# Minibinder design review: a sea cucumber fatty-acid binding protein domain

The target is a cytosolic fatty-acid binding protein domain-containing protein from Aspidochirotida, possibly a single domain of it.

Target sequence: MADSSEKPDLTGHWVLERNDENFDKYLQAVGLNWFVRKIIAKANVSIDITTEGDKIEIRTHTPKGDLVDSFVPGDEYEMKNIMTGKMEKKTGYWDGDVLVVEPVDNENLPSTTRSLKEDCLLMTNTVKGVSTTRYFKKK

Starting minibinder: NNEFDLEEFMRLLREAMERNDDEEFHSLFDRLARLIGMPPDIQEEFHNAYRRLRASRSSSGDGNDEDIDRFIDNLREAIEFWMRYFLD

Folding the sequences together gives this model.
């Protein structure tokens, strides 16, 4: 049973420590105006990642409530976009040791990768060729 | 919060900008920011954005209303985002 987990263990309670220098450019590529970008840049973010069998749950805590990605790698799923309120179809899968979550039908939505490096969870978001990495520490 | 009127604040802010009344703009925005609980460091960024717009308008000599319209539209969207994010 222990040998079945060839993928990194992303589970835990993760708290945003810092954004890289490209975060504002990424938010511009998302289409957000300057004022909204300043608000988002100051927001605290935490993530609870849990697993049950093959199912991965990524629960992102925001002031408006929790945003939950829940999927078995390889499957498509739907979740609510907290910015627009609309349901979006996504897919999640492993690419080596990197967990990928990306939109199925809407190229204007970001893709996300999550991986471990040292004691950090690295979350990289990409939209329209612009990428940014946010660094989380386990608490 | 029952008597908060975002549209009236946005109208008054636009009118202050049209008159180039910097003190009125900053005073109105301070009142709005206080009513919606905006933290001082975020509030300061909005004041700085206004100051940059004013400096740009003065140096160019171009007083057309498109930059005011754009500024006000973007500000309204951000205030609405703030209210949804914190005050749901």
């Amino acid at each position: 049973m222990a040998d079945s987990s060839e993928k990194p263990d992303l589970t835990g309670h993760w708290v945003l420590e810092r954004n890289d220098e490209n975060f504002d450019k990424y938010l511009q590529a998302v289409g957000l105006n300057w004022f909204v970008r300043k608000i988002i840049a100051k927001a605290n973010v935490s993530i609870d990642i849990t697993t049950e069998g093959d199912k991965i749950e990524i629960r992102t805590h925001t002031p408006k409530g929790d945003l939950v990605d829940s999927f078995v790698p390889g499957d498509e799923y739907e979740m609510k976009n907290i910015m627009t309120g609309k349901m979006e179809k996504k897919t999640g899968y492993w690419d080596g040791d990197v967990l990928v979550v990306e939109p199925v039908d809407n190229e204007n939505l970001p893709s996300t990768t999550r991986s471990l490096k040292e004691d950090c969870l690295l979350m990289t978001n990409t939209v329209k060729g612009v990428s940014t990495t946010r660094y989380f520490k386990k608490k | 919060n029952n008597e908060f009127d975002l549209e009236e604040f946005m109208r008054l802010l636009r009118e202050a900008m049209e008159r180039n009344d910097d003190e009125e703009f900053h005073s109105l925005f301070d009142r709005l920011a206080r009513l919606i609980g905006m933290p001082p460091d975020i509030q300061e960024e909005f004041h700085n954005a206004y100051r940059r717009l004013r400096a740009s308008r003065s140096s160019s000599g171009d007083g057309n209303d498109e930059d005011i319209d754009r500024f006000i539209d973007n500000l309204r969207e951000a205030i609405e985002f703030w209210m949804r994010y914190f005050l749901d």

All structures and changes in binding described here come from computation, and none has been measured.

## D41S + I42S

With D41S + I42S in helix 3, the candidate is a poorer predicted binder than the starting design, which remains the current lead. The serines remove a negative charge and a hydrophobic side chain. Neither design has a reliable placement on the target, so contacts cannot explain the decline.

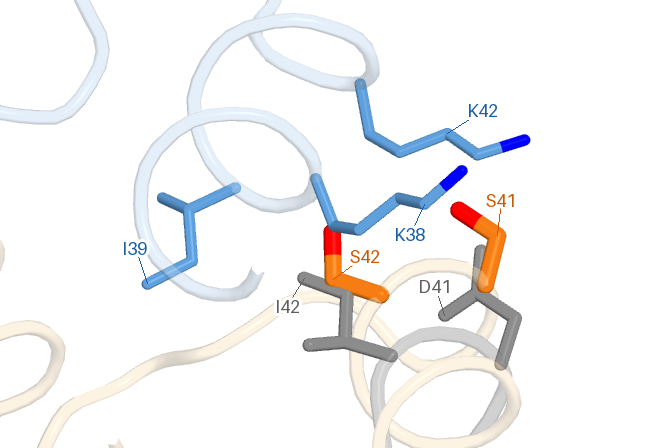
I42S and D41S beside target Lys38, Ile39 and Lys42, with old side chains gray, new ones orange and target residues blue. Only one of the repeated predictions is pictured each time, with dashes for its possible hydrogen bonds; the text counts only contacts that most of the models share.

## L75R

L75R is computed to be unfavorable. It replaces a hydrophobic side chain in helix 4 with a long, charged one. That could disturb either the fold or an interface, but the binding geometry is too uncertain to say.

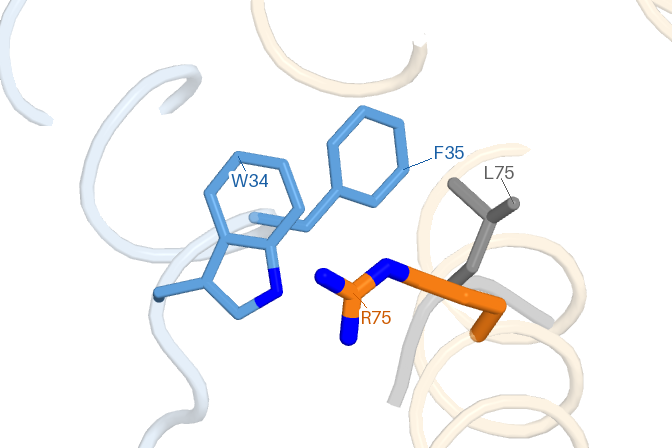
L75R with target Trp34 and Phe35.

## E45D + L75M + A78E

Under E45D + L75M + A78E, the modelled interaction gets weaker. The candidate shortens an acid in helix 3 and gives helix 4 a more flexible hydrophobic residue and a new charge. With no dependable model of the complex, the cause stays open.

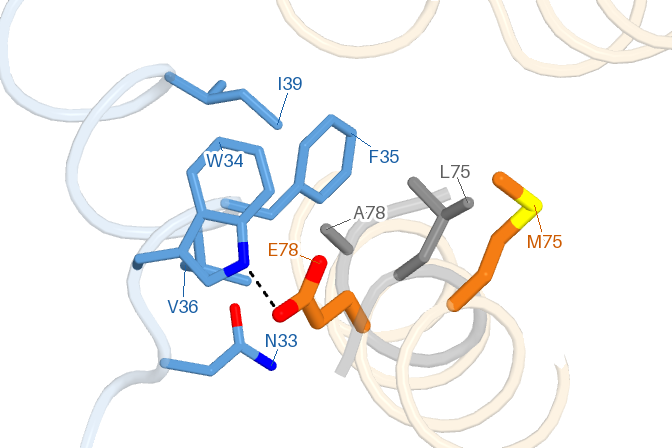
A78E and L75M near target Asn33, Trp34, Phe35, Val36 and Ile39.

## F46E + A78P + R84Y

F46E + A78P + R84Y gives a poorer predicted binder, again without a trustworthy orientation. Helix 3 trades an aromatic ring for a charge, while helix 4 gains a tyrosine and a proline. Proline tends to break helices, but its effect is not isolated here.

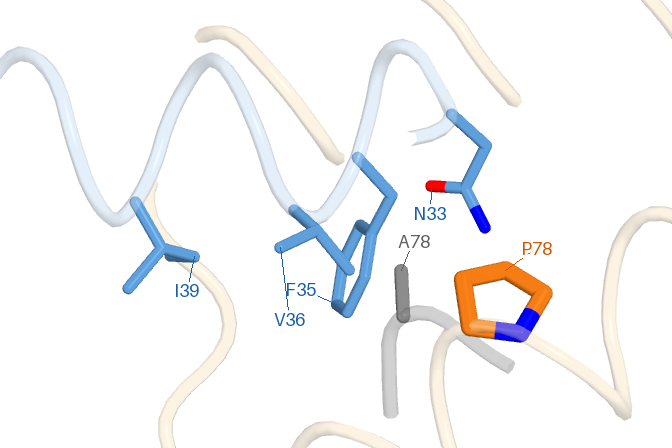
A78P with target Asn33, Phe35, Val36 and Ile39.

## E45K + E77I

The pair E45K + E77I is computed to be unfavorable. It reverses a charge in helix 3 and swaps an acid in helix 4 for a hydrophobic residue. Both changes make the binder less negative, though no reliable contacts link this to the result.

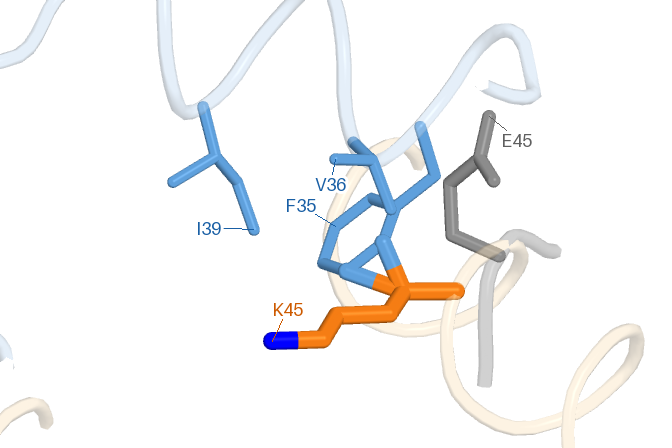
E45K near target Phe35, Val36 and Ile39, with the old binder laid onto the new pose.

## D41E

D41E leaves predicted binding about the same, and the current lead stays. Glutamate keeps the charge and extends it by one carbon, which does not settle where the binder sits.

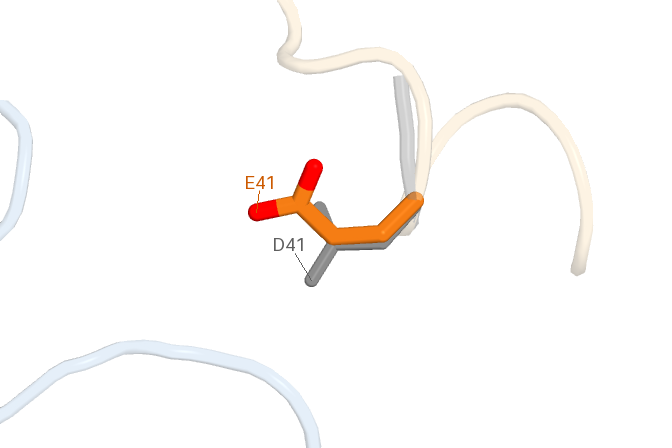
D41E, with the old binder laid onto the new pose and no target residue close enough to draw.

## D41N

With D41N, the modelled interaction is essentially unchanged. Asparagine keeps aspartate's size but drops its charge. Because the placement is still uncertain, this says little about what the charge might do in a defined interface.

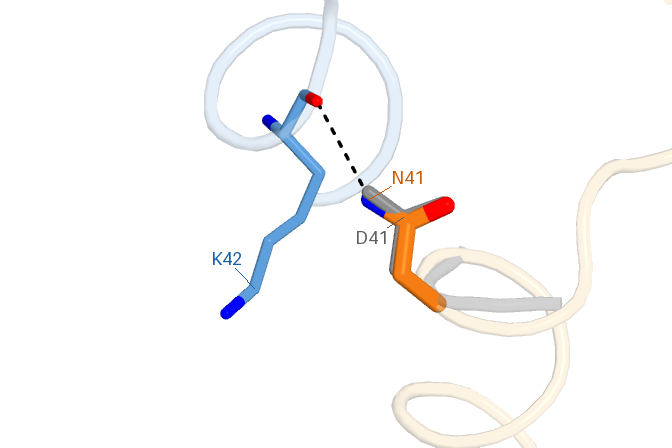
D41N and target Lys42, with the old binder superimposed on the new pose.

## A78D

A78D makes the modelled interaction weaker. Aspartate is charged and suits a helix less well than alanine does. Either property might matter, and there are no firm contacts to decide between them.

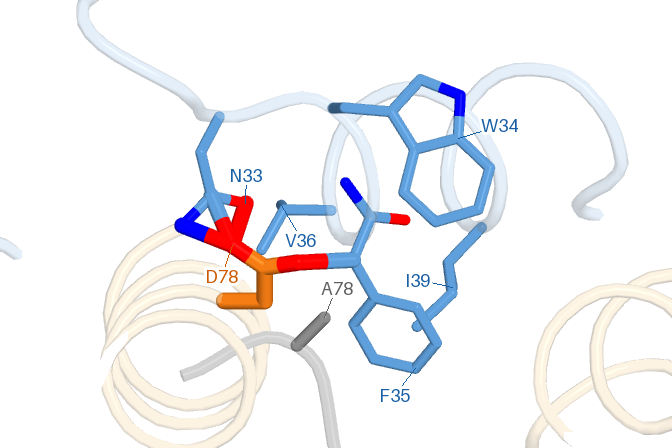
A78D alongside target Asn33, Trp34, Phe35, Val36 and Ile39.

## A49Y + A78W

The A49Y + A78W candidate is a poorer predicted binder. Large aromatics replace alanines in helices 3 and 4, yet no convincing complex emerges. Acidic, cyclic and bulky residues at binder position 78 have all accompanied declines, which suggests a preference for alanine, although only A78D is tested alone.

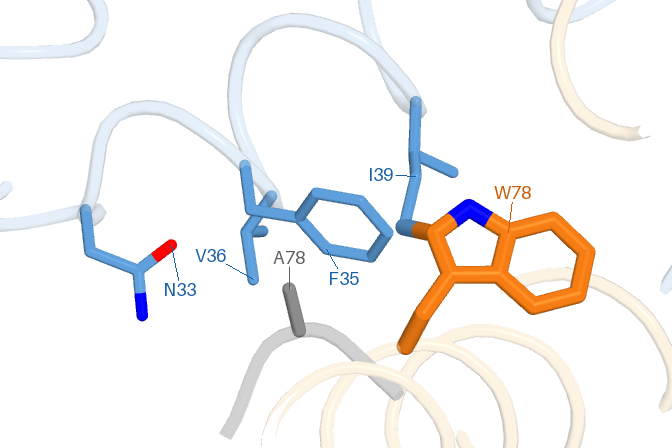
A78W with target Asn33, Phe35, Val36 and Ile39.

## R52K

R52K is computed to be roughly neutral. This conservative exchange keeps a positive charge in helix 3, and the binder's position on the target remains unresolved.

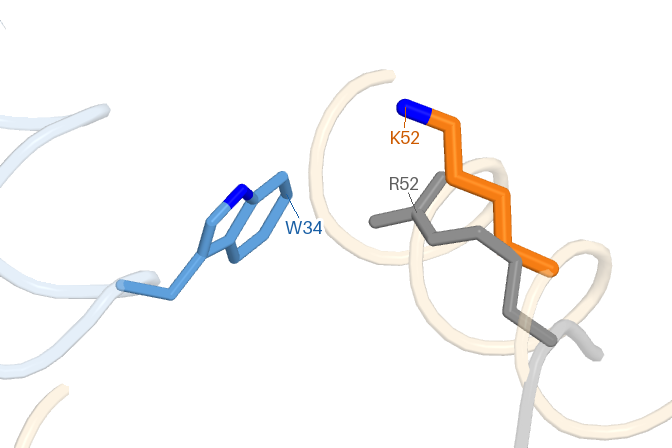
R52K next to target Trp34.

## F46A + R84Q

For F46A + R84Q, the modelled interaction gets weaker, so the starting design is still the current lead. Helix 3 loses a ring and helix 4 a charge, with no credible interface to interpret. Both candidates lacking binder Phe46 decline, but both also change binder Arg84.

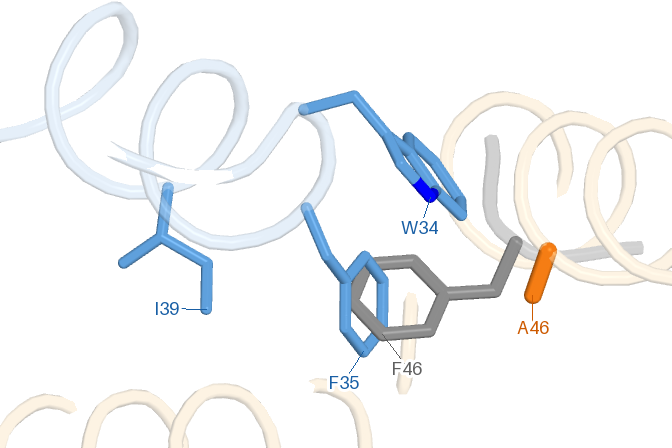
F46A with target Trp34, Phe35 and Ile39.

## E24R + I42L

E24R + I42L produces a far better predicted binder and becomes the current lead. The complex now has a well-defined geometry, in which binder Leu42 in helix 3 rests against Lys38 and Ile39 of a target helix. Leucine branches farther from the backbone than isoleucine, which may help it fit against Ile39 and the hydrocarbon stem of Lys38. Binder Arg24, in helix 2, makes no consistent contact with the target, but an indirect contribution is possible.

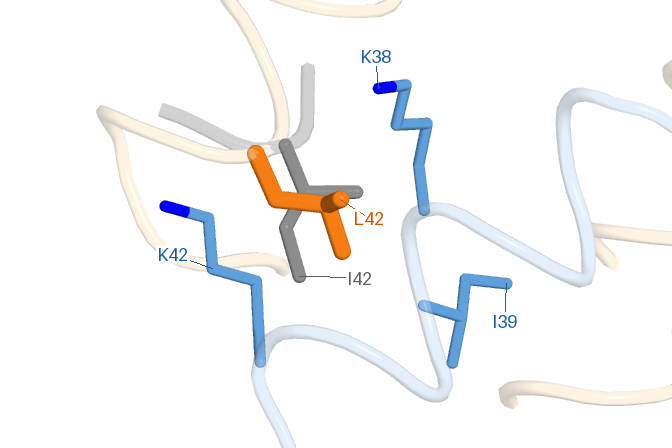
I42L against target Lys38, Ile39 and Lys42.

## D41E + E45D + L87E

D41E + E45D + L87E makes little difference to predicted binding and is not kept. Binder Glu41 still touches target Lys42 but loses the salt bridge that Asp41 makes. Binder Asp45 forms a bridge to that same lysine, where Glu45 only grazes target Trp34, Lys38 and Lys42. One bridge may simply compensate for the other. Binder Phe46 also loses contact with target Trp34, and position 87 stays clear of the interface.

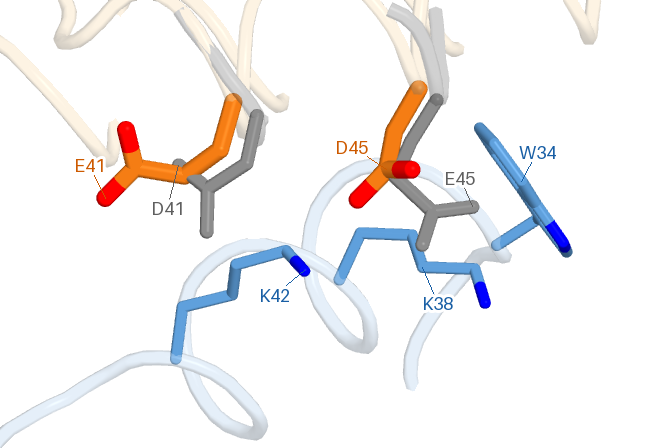
E45D and D41E with target Trp34, Lys38 and Lys42.

## N74D

N74D is computed to be favorable and is carried into the current lead. In helix 4, both the old asparagine and the new aspartate make a backbone hydrogen bond with target loop residue Asn33 and lie against Asn33 and Phe35. The unchanged contacts do not explain the gain. One possibility is that the added negative charge suits this lysine-rich region of the target.

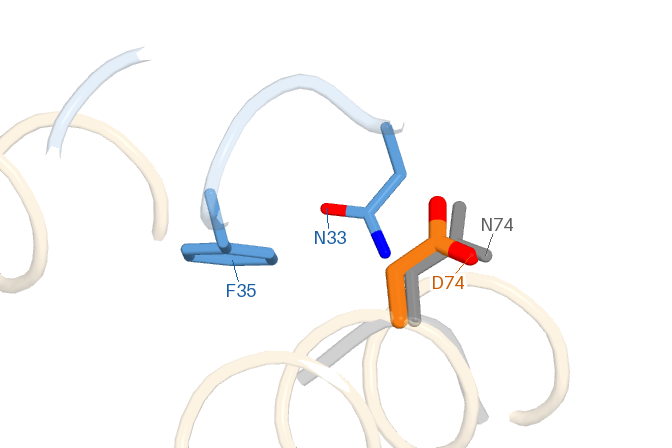
N74D beside target Asn33 and Phe35.

## L42I + R52L

With L42I + R52L, the modelled interaction gets weaker, and the current lead stands. Binder Ile42 keeps target Ile39 as a partner but touches Lys42 in place of Lys38. Binder Leu52 loses arginine's faint contact with target Trp34. Elsewhere, binder Glu45 settles against target Lys38, and the bridge from binder Asp41 to target Lys42 disappears. The result fits a preference for leucine at position 42, though neither comparison with isoleucine isolates it.

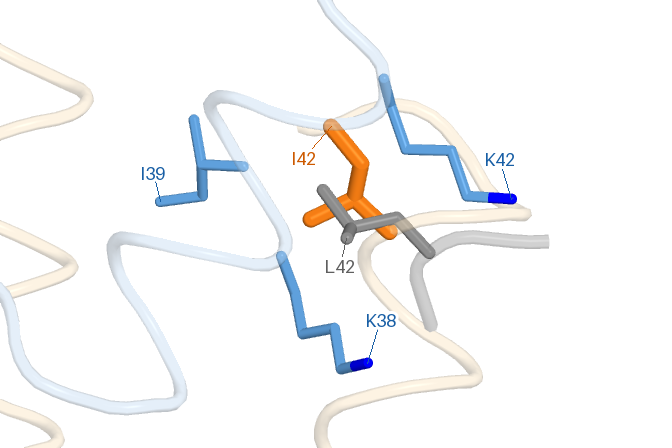
L42I with target Lys38, Ile39 and Lys42.

## D74G

D74G is computed to be strongly unfavorable and is dropped. Binder Gly74 retains the backbone hydrogen bond with target Asn33 but loses the packing against Asn33 and Phe35 that both asparagine and aspartate provide. The hydrogen bond alone therefore seems insufficient. Glycine also removes the charge and may loosen helix 4.

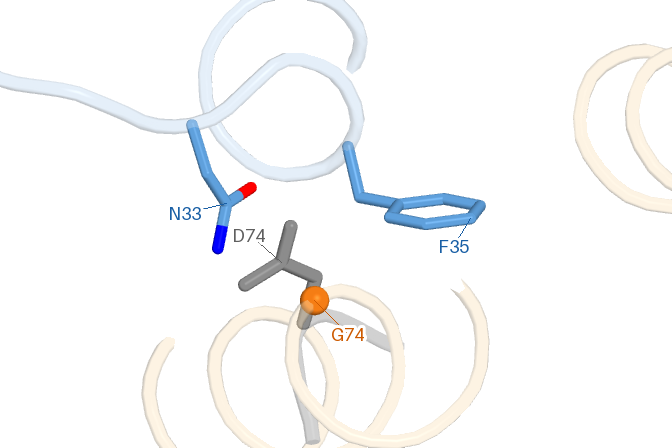
D74G near target Asn33 and Phe35.

## I79M + M83V

The I79M + M83V candidate is a better predicted binder and takes over as the current lead. In helix 4, binder Met79 just reaches target Ile39, whereas Ile79 has no stable target contact. Neither residue at binder position 83 engages the target, and binder Phe86 loses its contact with Ile39. These shifts do not clearly account for the gain, which may reflect repacking within the binder.

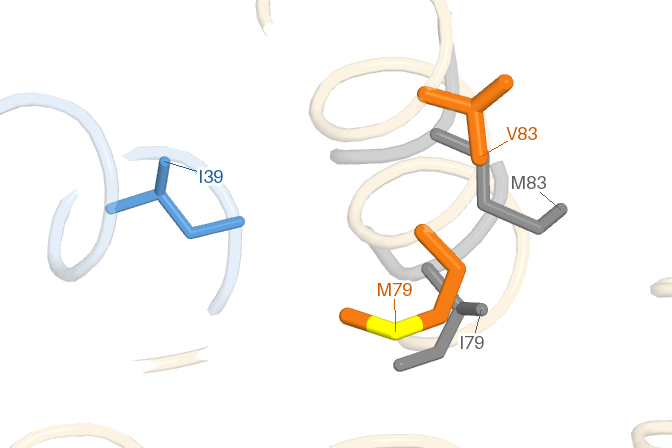
I79M and M83V with target Ile39.

## E45T + N48G + Y85M

E45T + N48G + Y85M makes the modelled interaction stronger, and all three substitutions are kept. In the preceding lead, binder Glu45 forms salt bridges with target Lys38 and Lys42. Thr45 gives these up and nestles against Trp34 and Lys38, where its methyl group may suit the ring and the lysine stem. Binder position 48 has no lasting target contact before or after.

In helix 4, binder Tyr85 lies against target loop residue Pro63, while Met85 lies against Lys64. Binder Arg84 trades a like-charge approach to Lys64 for a backbone hydrogen bond with it, and binder Phe81 gains contact with target Met83. Added packing and less repulsion may outweigh the lost bridges, but no single substitution can be credited.

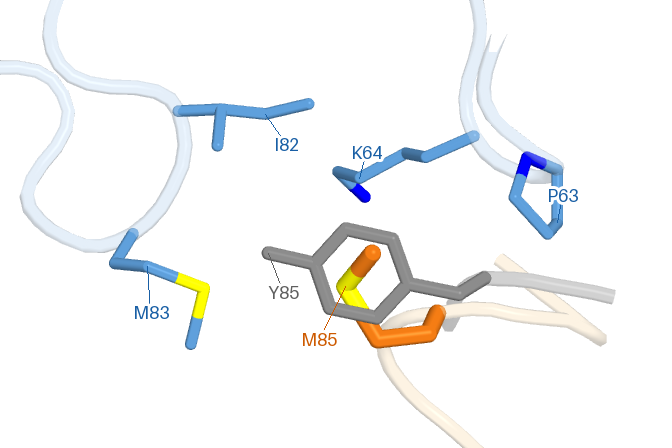
Y85M among target Pro63, Lys64, Ile82 and Met83.

## The resulting design

The best design overall carries E24R + I42L + E45T + N48G + N74D + I79M + M83V + Y85M. It is a far better predicted binder than the start, with a confidently modelled interface.

Final sequence: NNEFDLEEFMRLLREAMERNDDERFHSLFDRLARLIGMPPDLQETFHGAYRRLRASRSSSGDGNDEDIDRFIDDLREAMEFWVRMFLD

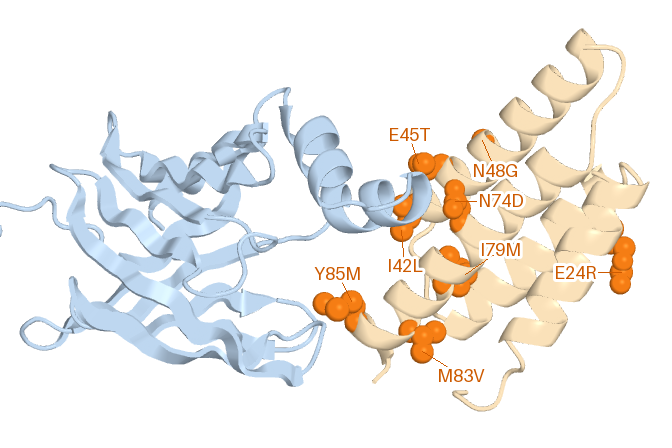
The whole final complex, with the target pale blue, the binder pale orange and side chains that differ from the start as orange spheres.

## What the target wants from a binder

The predictions favor hydrophobic coverage of the target helix bearing Trp34, Phe35, Val36, Ile39 and Ile40. From binder helix 3, Leu42 meets Lys38, Ile39 and Lys42, Phe46 covers Phe35 and Ile39, and the compact Thr45 and Ala49 sit against Trp34. From helix 4, Phe71, Leu75 and Ala78 gather around Phe35, Trp82 meets Ile39, and Phe81 spans Val36, Ile39, Ile40 and target Met83. Several of these residues are never varied, so their support is structural only.

At the rim, the models favor aspartate at binder position 74, against target Asn33 and Phe35, with binder Glu77 also hydrogen bonding to Asn33. Binder Asp41 pairs with target Lys42, while position 45 can do without an acid. Binder Arg84 and Met85 engage target Lys64, and binder Phe86 rests on target Pro63.

The predictions argue most clearly against glycine at binder position 74. They also disfavor arginine at 75 and aspartate at 78, plausibly because these would put charges against the hydrophobic patch. Removing the ring at 46, placing serine or isoleucine at 42, and enlarging the alanines at 49 and 78 also look unpromising, though that evidence comes from combined substitutions.